Substitutions in an antibody facing a plant lipid transfer protein domain

The starting design is an antibody Fv set against a Brassicaceae protein with a bifunctional inhibitor/plant lipid transfer protein/seed storage helical domain.

Target: MAHPCGRTFLSALIQLVPCRPSVAPFSTLSPNMLCCAAIKTLGQPCLCVLAKGPPVAGVDRTLALQLPGKCSANFPPCDMLKVVKPVL

Starting design: VH: QVQLVQSGGEVKKPGASVKVSCKASGYTSTNLDISWVRQAPGQGLEWMGWISSNYGITKYAQKVQGRVSMTIDTHTSTANMELRSLRSDDTAVYYCAKDTPYDPRWGAPYGMDVWGQGTTVTVSS VL: DVVMTQSPLSLPVTLGQPASISCRSSQSLLDFFGDTYLSWFQQRPGQSPRRLIYKVSNRDSGVPDRFSGSGSGTDFTLKISRVEAEDVGVYYCMQMLGYPATFGGGTKVEIK

The two are predicted to dock like this:
């Protein structure tokens, strides 16, 4: 089965290291340019899989889910409507 | 140089609500991130929750989830914590503490570097 | 929730002698990026807590160098190389790796 990130779960997380200041617990710093580039490169399906995957020590899931919006990526939400998601 | 000044102590009956304010002064950043921590008499420290002025984010401890509300008024640099449906085991000193999430030298957040003076809330019948 | 266990609960010390306080977490405090989110606080009698040490071993500004922190993973130590009268109080370890932030039960340092 193809992984939406196209590689291992770990390698996708490594590409998101520049996002650390924006997703650490107790942190609300705006994502920098490198973080937003990584978000756009990995894409919404990959980010949804990462957000639903195992907890990552030092990453707050709520803050991570807000990154696409903070980066103006216009990704649709990764919520419970995913089961009905390709409507079109 | 940053100081956190809290509202005065209060005596409440079970079932009532209390609102504790925490005003930051000497603060030059646009972000104000506050943890609330309480300490029952003769006991240790208990984290109650956290609020950020940035992006409107709050996190509450499960023990008080549903009974607590935290807000920040960025115009006055004042954080407020309201605890509803008070019980006798809510008797404690309530502290606000500044959680600065990012320091350029460290690259990662660290918290609770400045604390308010504490607000004693006594819940008794 | 991460449980933080301190020992001893009470630590009588002689002025000028070293003191050592242990803190153990129920899970590793190491994050994905290699940082460890363990802090130490001092609460003198009748005062608010004061942060002494963050990220295991970094002293805050104005904290005397007789205070040092060490450890990794789940086991951490606060040491006072030579205890002074002003060091009386309760010491807490705390983790902020994730929500909720949690504190140890405290160690009361007293002069004997």
């Amino acid at each position: 089965m193809a992984h939406p990130c196209g590689r291992t779960f770990l390698s996708a997380l490594i590409q998101l290291v520049p996002c650390r200041p924006s997703v650490a617990p107790f942190s609300t710093l705006s994502p920098n340019m490198l973080c937003c580039a990584a978000i756009k490169t990995l894409g919404q399906p990959c980010l949804c899989v990462l957000a639903k995957g195992p907890p990552v020590a030092g990453v707050d899931r709520t803050l991570a889910l807000q990154l696409p919006g903070k980066c103006s990526a216009n990704f649709p939400p990764c919520d419970m409507l995913k089961v009905v998601k390709p409507v079109l | 140089q940053v100081q956190l000044v809290q509202s005065g102590g209060e005596v409440k009956k079970p079932g009532a609500s209390v609102k504790v304010s925490c005003k930051a002064s000497g603060y030059t950043s646009t972000n104000l991130d506050i943890s609330w921590v309480r300490q029952a008499p003769g006991q240790g420290l208990e984290w109650m929750g956290w609020i950020s002025s940035n992006y409107g984010i709050t996190k509450y401890a499960q023990k008080v989830q549903g009974r607590v509300s935290m807000t920040i008024d960025t115009h006055t640099s004042t954080a407020n914590m309201e605890l509803r449906s008070l019980r006798s085991d809510d008797t404690a000193v309530y502290y606000c503490a500044k959680d600065t999430p990012y320091d350029p030298r460290w690259g990662a957040p660290y918290g609770m570097d400045v604390w308010g003076q504490g607000t004693t809330v006594t819940v008794s019948s | 929730d991460v449980v933080m266990t301190q020992s001893p609960l009470s630590l009588p010390v002689t002025l000028g002698q070293p003191a050592s306080i242990s803190c153990r977490s129920s899970q590793s405090l190491l994050d994905f990026f290699g940082d460890t989110y363990l802090s130490w606080f001092q609460q003198r009698p009748g005062q608010s807590p004061r942060r002494l040490i963050y990220k295991v071993s970094n002293r805050d500004s104005g904290v005397p160098d007789r205070f040092s922190g060490s450890g990794s993973g789940t086991d951490f130590t606060l040491k006072i190389s030579r205890v002074e009268a002003e060091d009386v109080g309760v010491y807490y370890c705390m983790q902020m790796l994730g929500y909720p932030a949690t504190f140890g039960g405290g160690t009361k340092v007293e002069i004997k």

Numbering runs sequentially along each chain, and residues not marked heavy or light are the target's. Both chains surround F26 in a target loop. Heavy CDR-H2 holds nearby T28, while light CDR-L1 meets helical R20 and a hydrophobic patch beside it. Every structure and binding verdict here comes from computation, not experiment. Each mutant is made from and compared with the template, the best design so far.

Q: Heavy S52 hydrogen-bonds to T28, and light D35 forms a salt bridge with R20. How does heavy S52->K + light D35->F affect the modelled bound state?

A: It is greatly destabilised, with no reliable pose. Lysine may crowd T28, and phenylalanine cannot balance arginine's charge; either could be responsible.

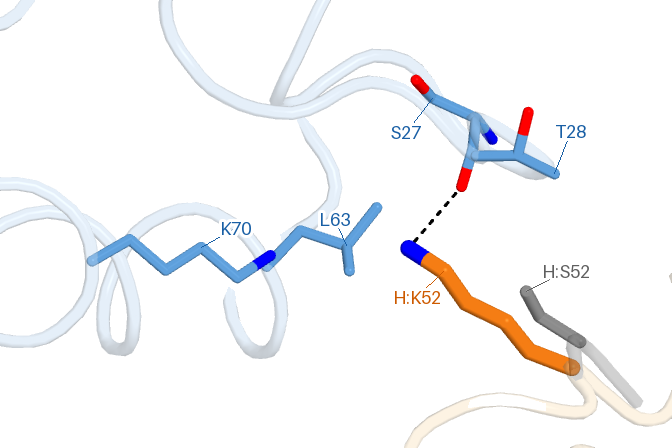
Heavy S52->K near S27, T28, L63 and K70, with the old side chain gray, the new one orange and target residues blue. Here and below, any dashes link polar atoms that lie close in one sampled model; the text follows the consensus of the predictions, so the two can differ.

Q: Heavy P109 rests on S27, while heavy P101 has no steady contact. Is heavy P101->A + heavy P109->A predicted to hold the target more firmly?

A: No, far less firmly, and the pose is uncertain. Proline restricts the backbone, so these substitutions may loosen CDR-H3.

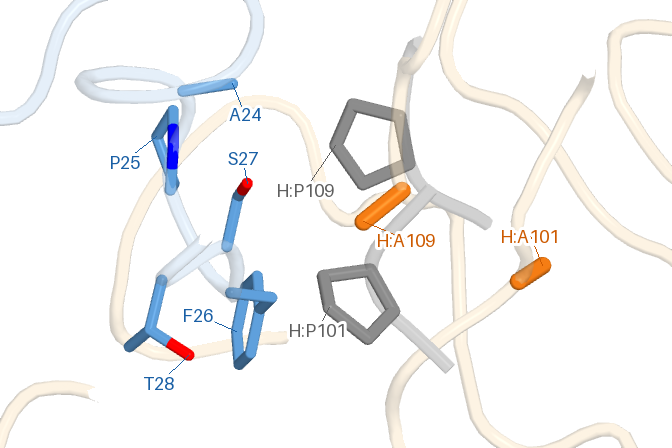
Heavy P101->A + heavy P109->A, overlaid on the earlier pose beside target residues A24 to T28.

Q: Heavy S35 grazes F26, and heavy N54 hydrogen-bonds to the T28 backbone. What affinity change is expected for heavy S35->F + heavy N54->D?

A: A large decrease, without a dependable pose. The new ring may not fit, or aspartate may miss the amide's hydrogen-bond donor.

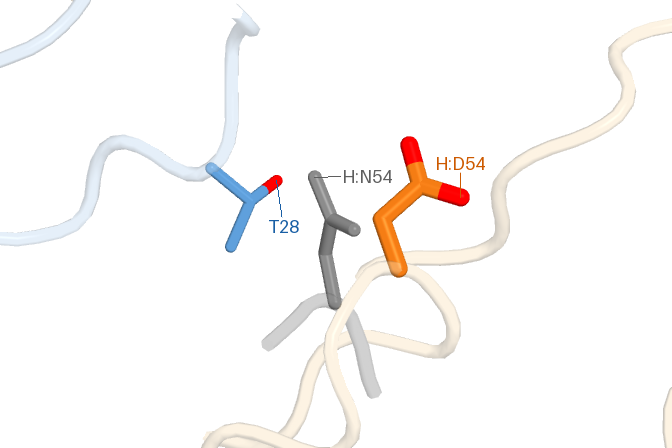
Heavy N54->D beside T28.

Q: Heavy Y55 lies against T28 and K70 and hydrogen-bonds to S30; light A101 brushes F26. Is heavy Y55->F + light A101->K predicted to bind more tightly or loosely?

A: Much more loosely, with no trustworthy placement. Losing the hydroxyl may matter, as may putting a charge beside hydrophobic F26.

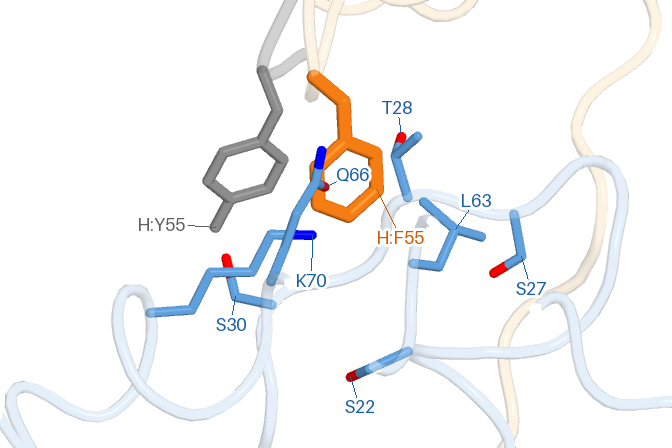
Heavy Y55->F, overlaid on the earlier pose near T28, S30 and K70.

Q: Heavy Y102 contacts P21 and L29, and light M96 contacts F26. Would heavy Y102->I + light M96->Y make predicted binding worse or better?

A: Far worse, and no clear pose emerges. Isoleucine lacks the ring's reach, while tyrosine may fit around F26 less readily than flexible methionine.

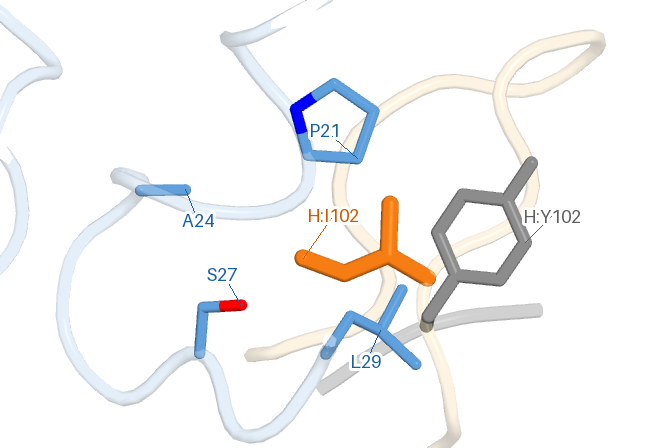
Heavy Y102->I near P21, A24, S27 and L29.

Q: Heavy Y55 meets T28, S30 and K70, and light Y37 hydrogen-bonds to R20. How does heavy Y55->W + light Y37->P look for modelled binding?

A: Very poor, with the complex unresolved. Tryptophan is bulkier and lacks the hydroxyl, and proline could distort the light-chain backbone.

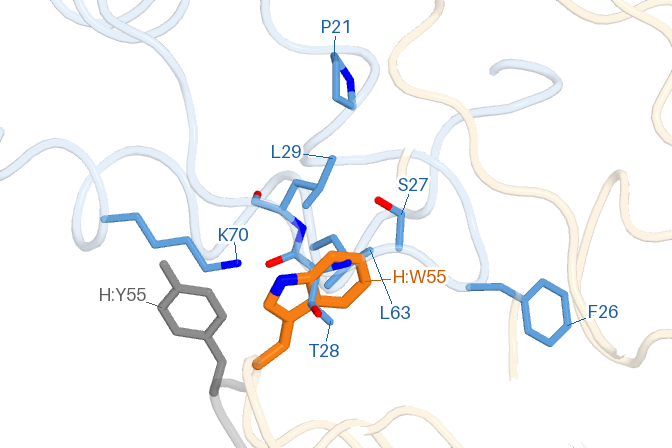
Heavy Y55->W, overlaid on the earlier pose near T28, L29, L63 and K70.

Q: Light F33 nestles against V17, R20 and V59, and heavy Y55 bonds to S30. What does heavy Y55->I + light F33->Y do to the computed bound state?

A: It is strongly destabilised and has no convincing pose. A hydroxyl may be unwelcome among the valines. All three heavy Y55 replacements also forfeit its hydroxyl, though none is tested alone.

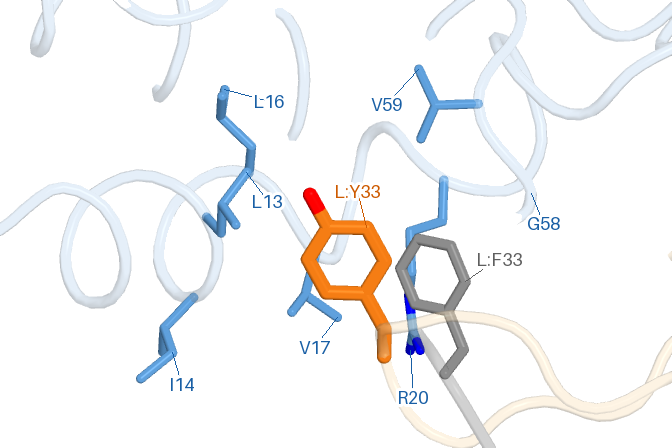
Light F33->Y near L13, V17, R20 and V59.

Q: Light D31 forms a salt bridge with R20, and light Y37 hydrogen-bonds to it. Should light D31->F + light Y37->I give a firmer predicted hold?

A: No, a far weaker one, with no settled pose. Two polar partners of arginine become hydrophobic, plausibly leaving its charge poorly satisfied.

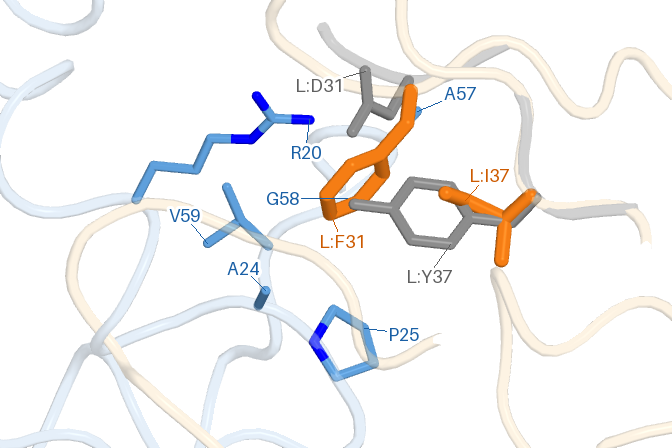
Light D31->F + light Y37->I, overlaid on the earlier pose near R20, P25 and A57.

Q: Light G98 only skims P25 and F26. What affinity change is expected for light G98->Q?

A: An increase, and this mutant becomes the template. Glutamine still only skims those residues. Elsewhere, heavy I57 gains contact with T28 and heavy K59 loses its hydrogen bond to T62. The contacts offer little explanation, but replacing glycine may steady CDR-L3.

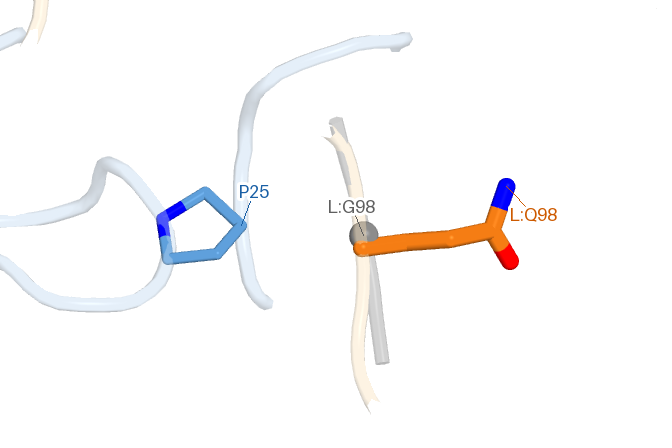
Light G98->Q beside P25.

Q: Heavy Y102 leans on P21 and L29. Does heavy Y102->L bind more tightly or loosely in the model?

A: Much more loosely, lacking a credible pose. This lone substitution, consistent with the isoleucine mutant, suggests that hydrophobicity cannot replace tyrosine's flat ring or hydroxyl here.

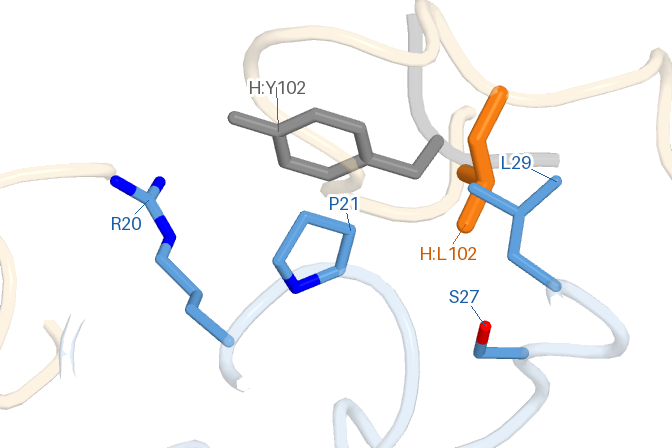
Heavy Y102->L near R20, P21, S27 and L29.

Q: Heavy N54 bonds to the T28 backbone, and heavy D99 grazes F26. Would heavy N54->K + heavy D99->L make computed binding worse or better?

A: Worse. Lysine bonds to S30 instead, and leucine still hardly reaches F26. Heavy D33 gains a hydrogen bond and packing with T28, and light D35 packs against R20. However, heavy S52 and heavy I57 lose interactions with T28, and light Y37 loses its R20 bond. The rearranged grip on T28 may be less favorable.

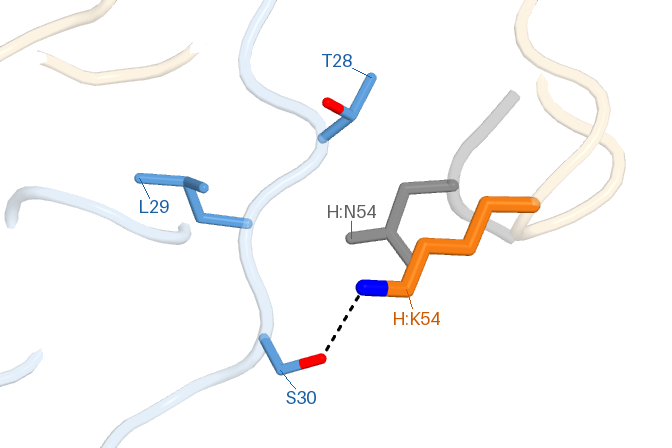
Heavy N54->K near T28, L29 and S30.

Q: Heavy D33 lightly touches F26 and T28. How does heavy D33->Y look for predicted binding?

A: Very poor, with no reliable pose. This template may not accommodate the larger side chain.

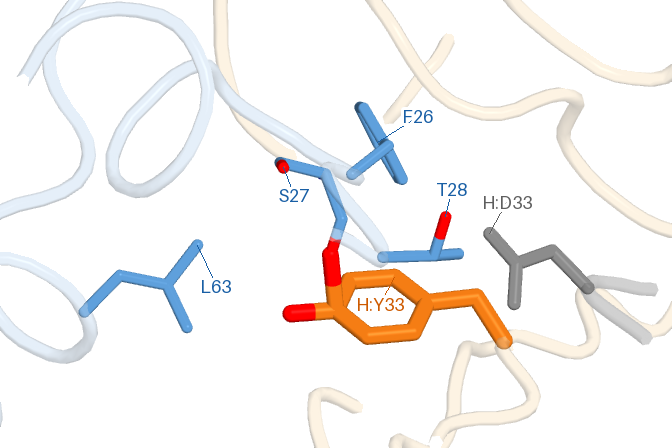
Heavy D33->Y near F26, S27, T28 and L63.

Q: Heavy Y110 makes no lasting target contact. How does heavy Y110->L affect the modelled bound state?

A: It is greatly destabilised, and the placement is uncertain. Target contacts cannot explain this; the ring may support CDR-H3 from within.

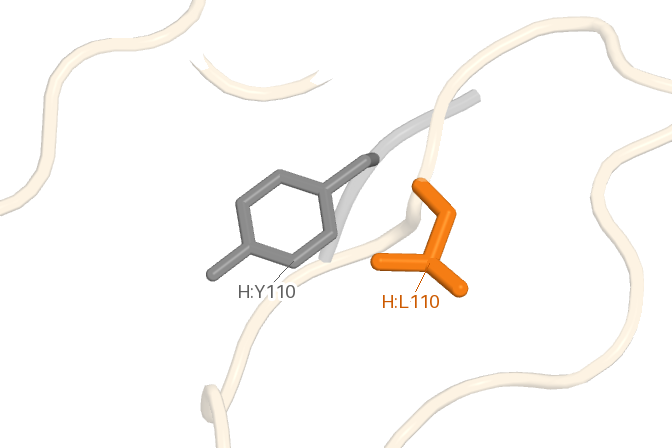
Heavy Y110->L, with no target residue close enough to draw.

Q: Heavy D99 brushes F26. Light Y99 contacts P25, F26 and D60 and hydrogen-bonds to the F26 backbone. Is heavy D99->H + light Y99->F predicted to hold the target more firmly?

A: Yes, and it becomes the template. Histidine packs against F26, phenylalanine keeps the packing without the hydrogen bond, and heavy K59 regains its T62 bond. A ring may suit F26 better than aspartate or leucine at heavy 99, but neither substitution is isolated.

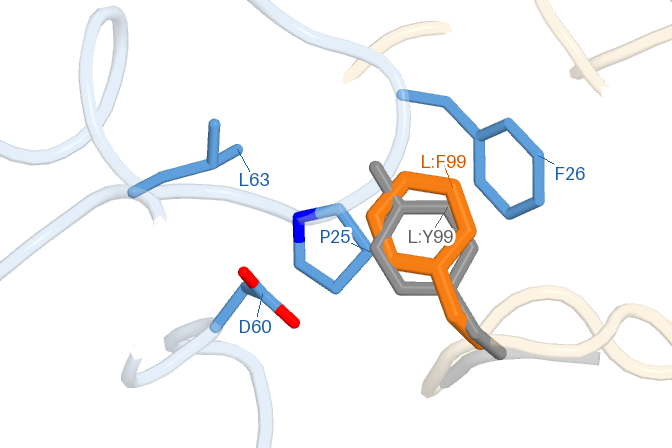
Light Y99->F near P25, F26, D60 and L63.

Q: Heavy I57 sits against T28 and L63; light D31 pairs with R20 and touches A57. What affinity change is expected for heavy I57->N + light D31->L?

A: A steep decrease, with no dependable pose. A hydrophobic contact turns polar and a salt-bridge partner turns neutral, and either could be costly.

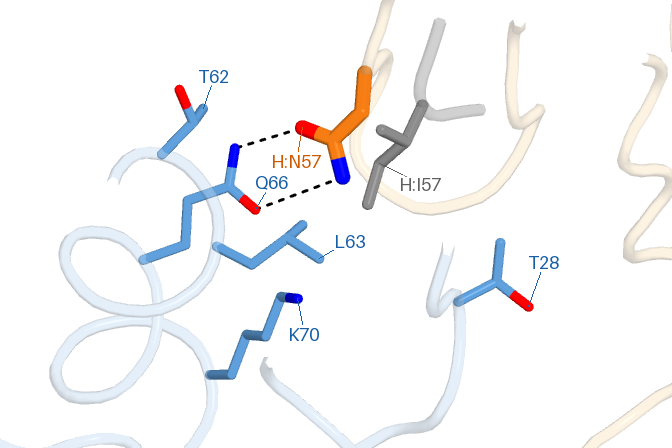
Heavy I57->N near T28, T62, L63 and Q66.

Q: Heavy G107 just reaches R20. Is heavy G107->L predicted to bind more tightly or loosely?

A: Neither; it binds about as well in the model, and the template stays. Leucine finds no steady contact, so it probably adds nothing to the interface.

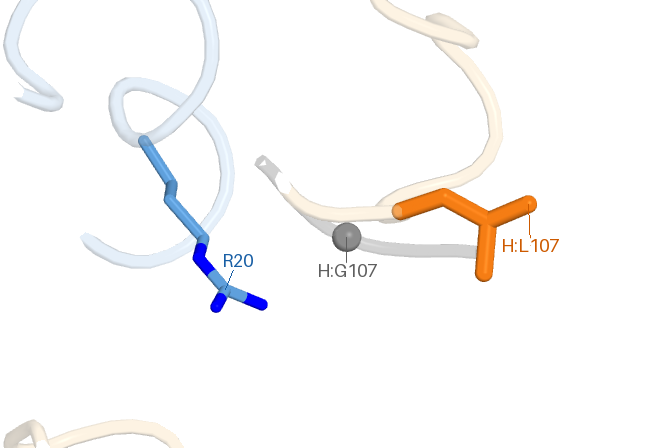
Heavy G107->L near R20.

Q: Light Y37 hydrogen-bonds to R20, and light Q98 skims P25 and F26. Would light Y37->D + light Q98->P make predicted binding worse or better?

A: Far worse, with no convincing pose. Proline may bend CDR-L3 away from the shape that cradles F26, though the pair leaves the cause open.

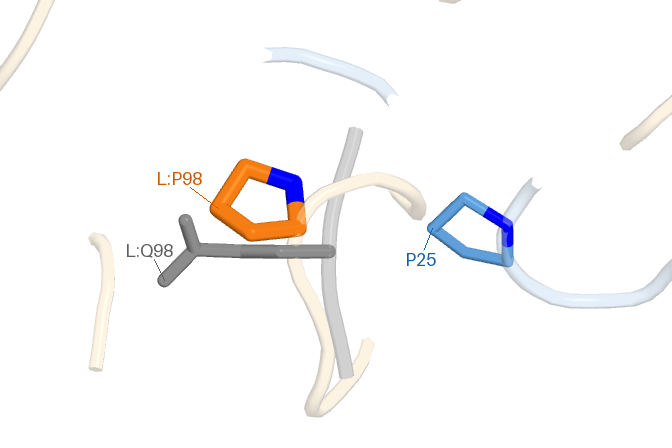
Light Q98->P, overlaid on the earlier pose beside P25.

Q: Heavy D33 grazes F26, and light Y37 bonds to R20. How does heavy D33->Y + light Y37->D look for modelled binding?

A: Promising: it improves, and both substitutions are kept. The tyrosine lightly touches F26, T28 and L29, while the aspartate has no steady contact. Heavy P101 now packs against L29, and heavy Y102 trades L29 for R20. Each substitution appeared in a much poorer mutant, so context seems decisive. Shrinking light 37 may let CDR-H3 shift, but the template has also changed since heavy D33->Y was tried alone.

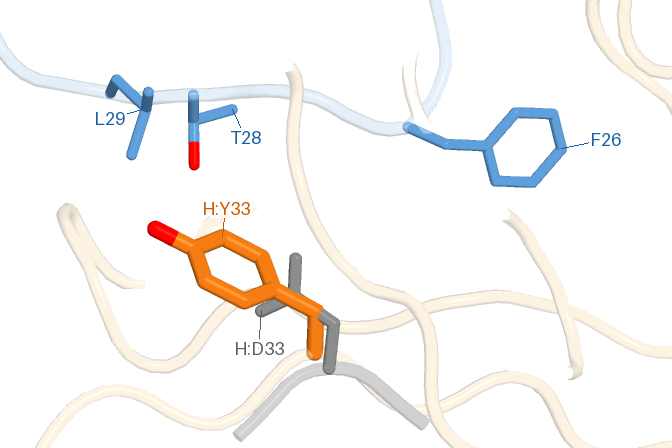
Heavy D33->Y near F26, T28 and L29.

This last mutant is the best overall, with a confidently modelled interface and far better predicted binding than the start. It carries heavy D33->Y + heavy D99->H + light Y37->D + light G98->Q + light Y99->F.

Final design: VH: QVQLVQSGGEVKKPGASVKVSCKASGYTSTNLYISWVRQAPGQGLEWMGWISSNYGITKYAQKVQGRVSMTIDTHTSTANMELRSLRSDDTAVYYCAKHTPYDPRWGAPYGMDVWGQGTTVTVSS VL: DVVMTQSPLSLPVTLGQPASISCRSSQSLLDFFGDTDLSWFQQRPGQSPRRLIYKVSNRDSGVPDRFSGSGSGTDFTLKISRVEAEDVGVYYCMQMLQFPATFGGGTKVEIK

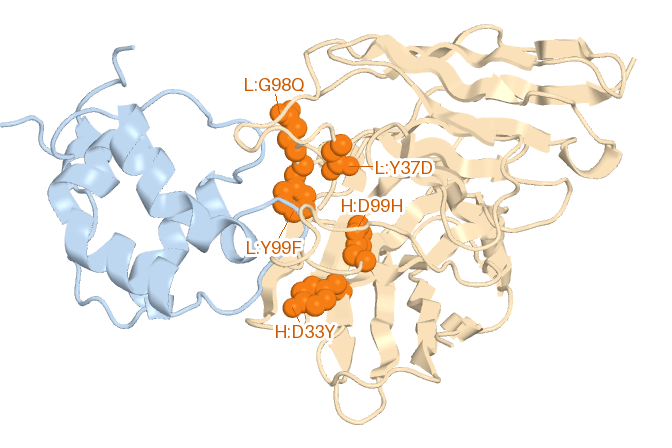
The whole final complex, with the target pale blue, the binder pale orange and side chains that differ from the start as orange spheres.

The predictions favor enclosing F26 with rings and hydrophobic side chains: heavy W47, W50 and H99, and light M96, F99 and A101. Around T28 and S30, they favor the hydrogen bonds of heavy S52, N54 and Y55, with heavy I57 against L63. Charges are matched, with light D31 and D35 at R20 and heavy K59 at D60. Light F32 and F33 cover the hydrophobic patch of L10, L13, V17, V56 and V59, and tyrosine at heavy 102 lies against R20 and P21.

The predictions also favor glutamine over glycine at light 98, and support heavy Y33 only alongside light D37 and the other retained substitutions. They argue against leucine at heavy 102 or 110. Less certainly, since the evidence comes from paired substitutions, they argue against removing the acidic partners of R20, placing lysine beside F26 or T28, and adding or removing prolines in these loops.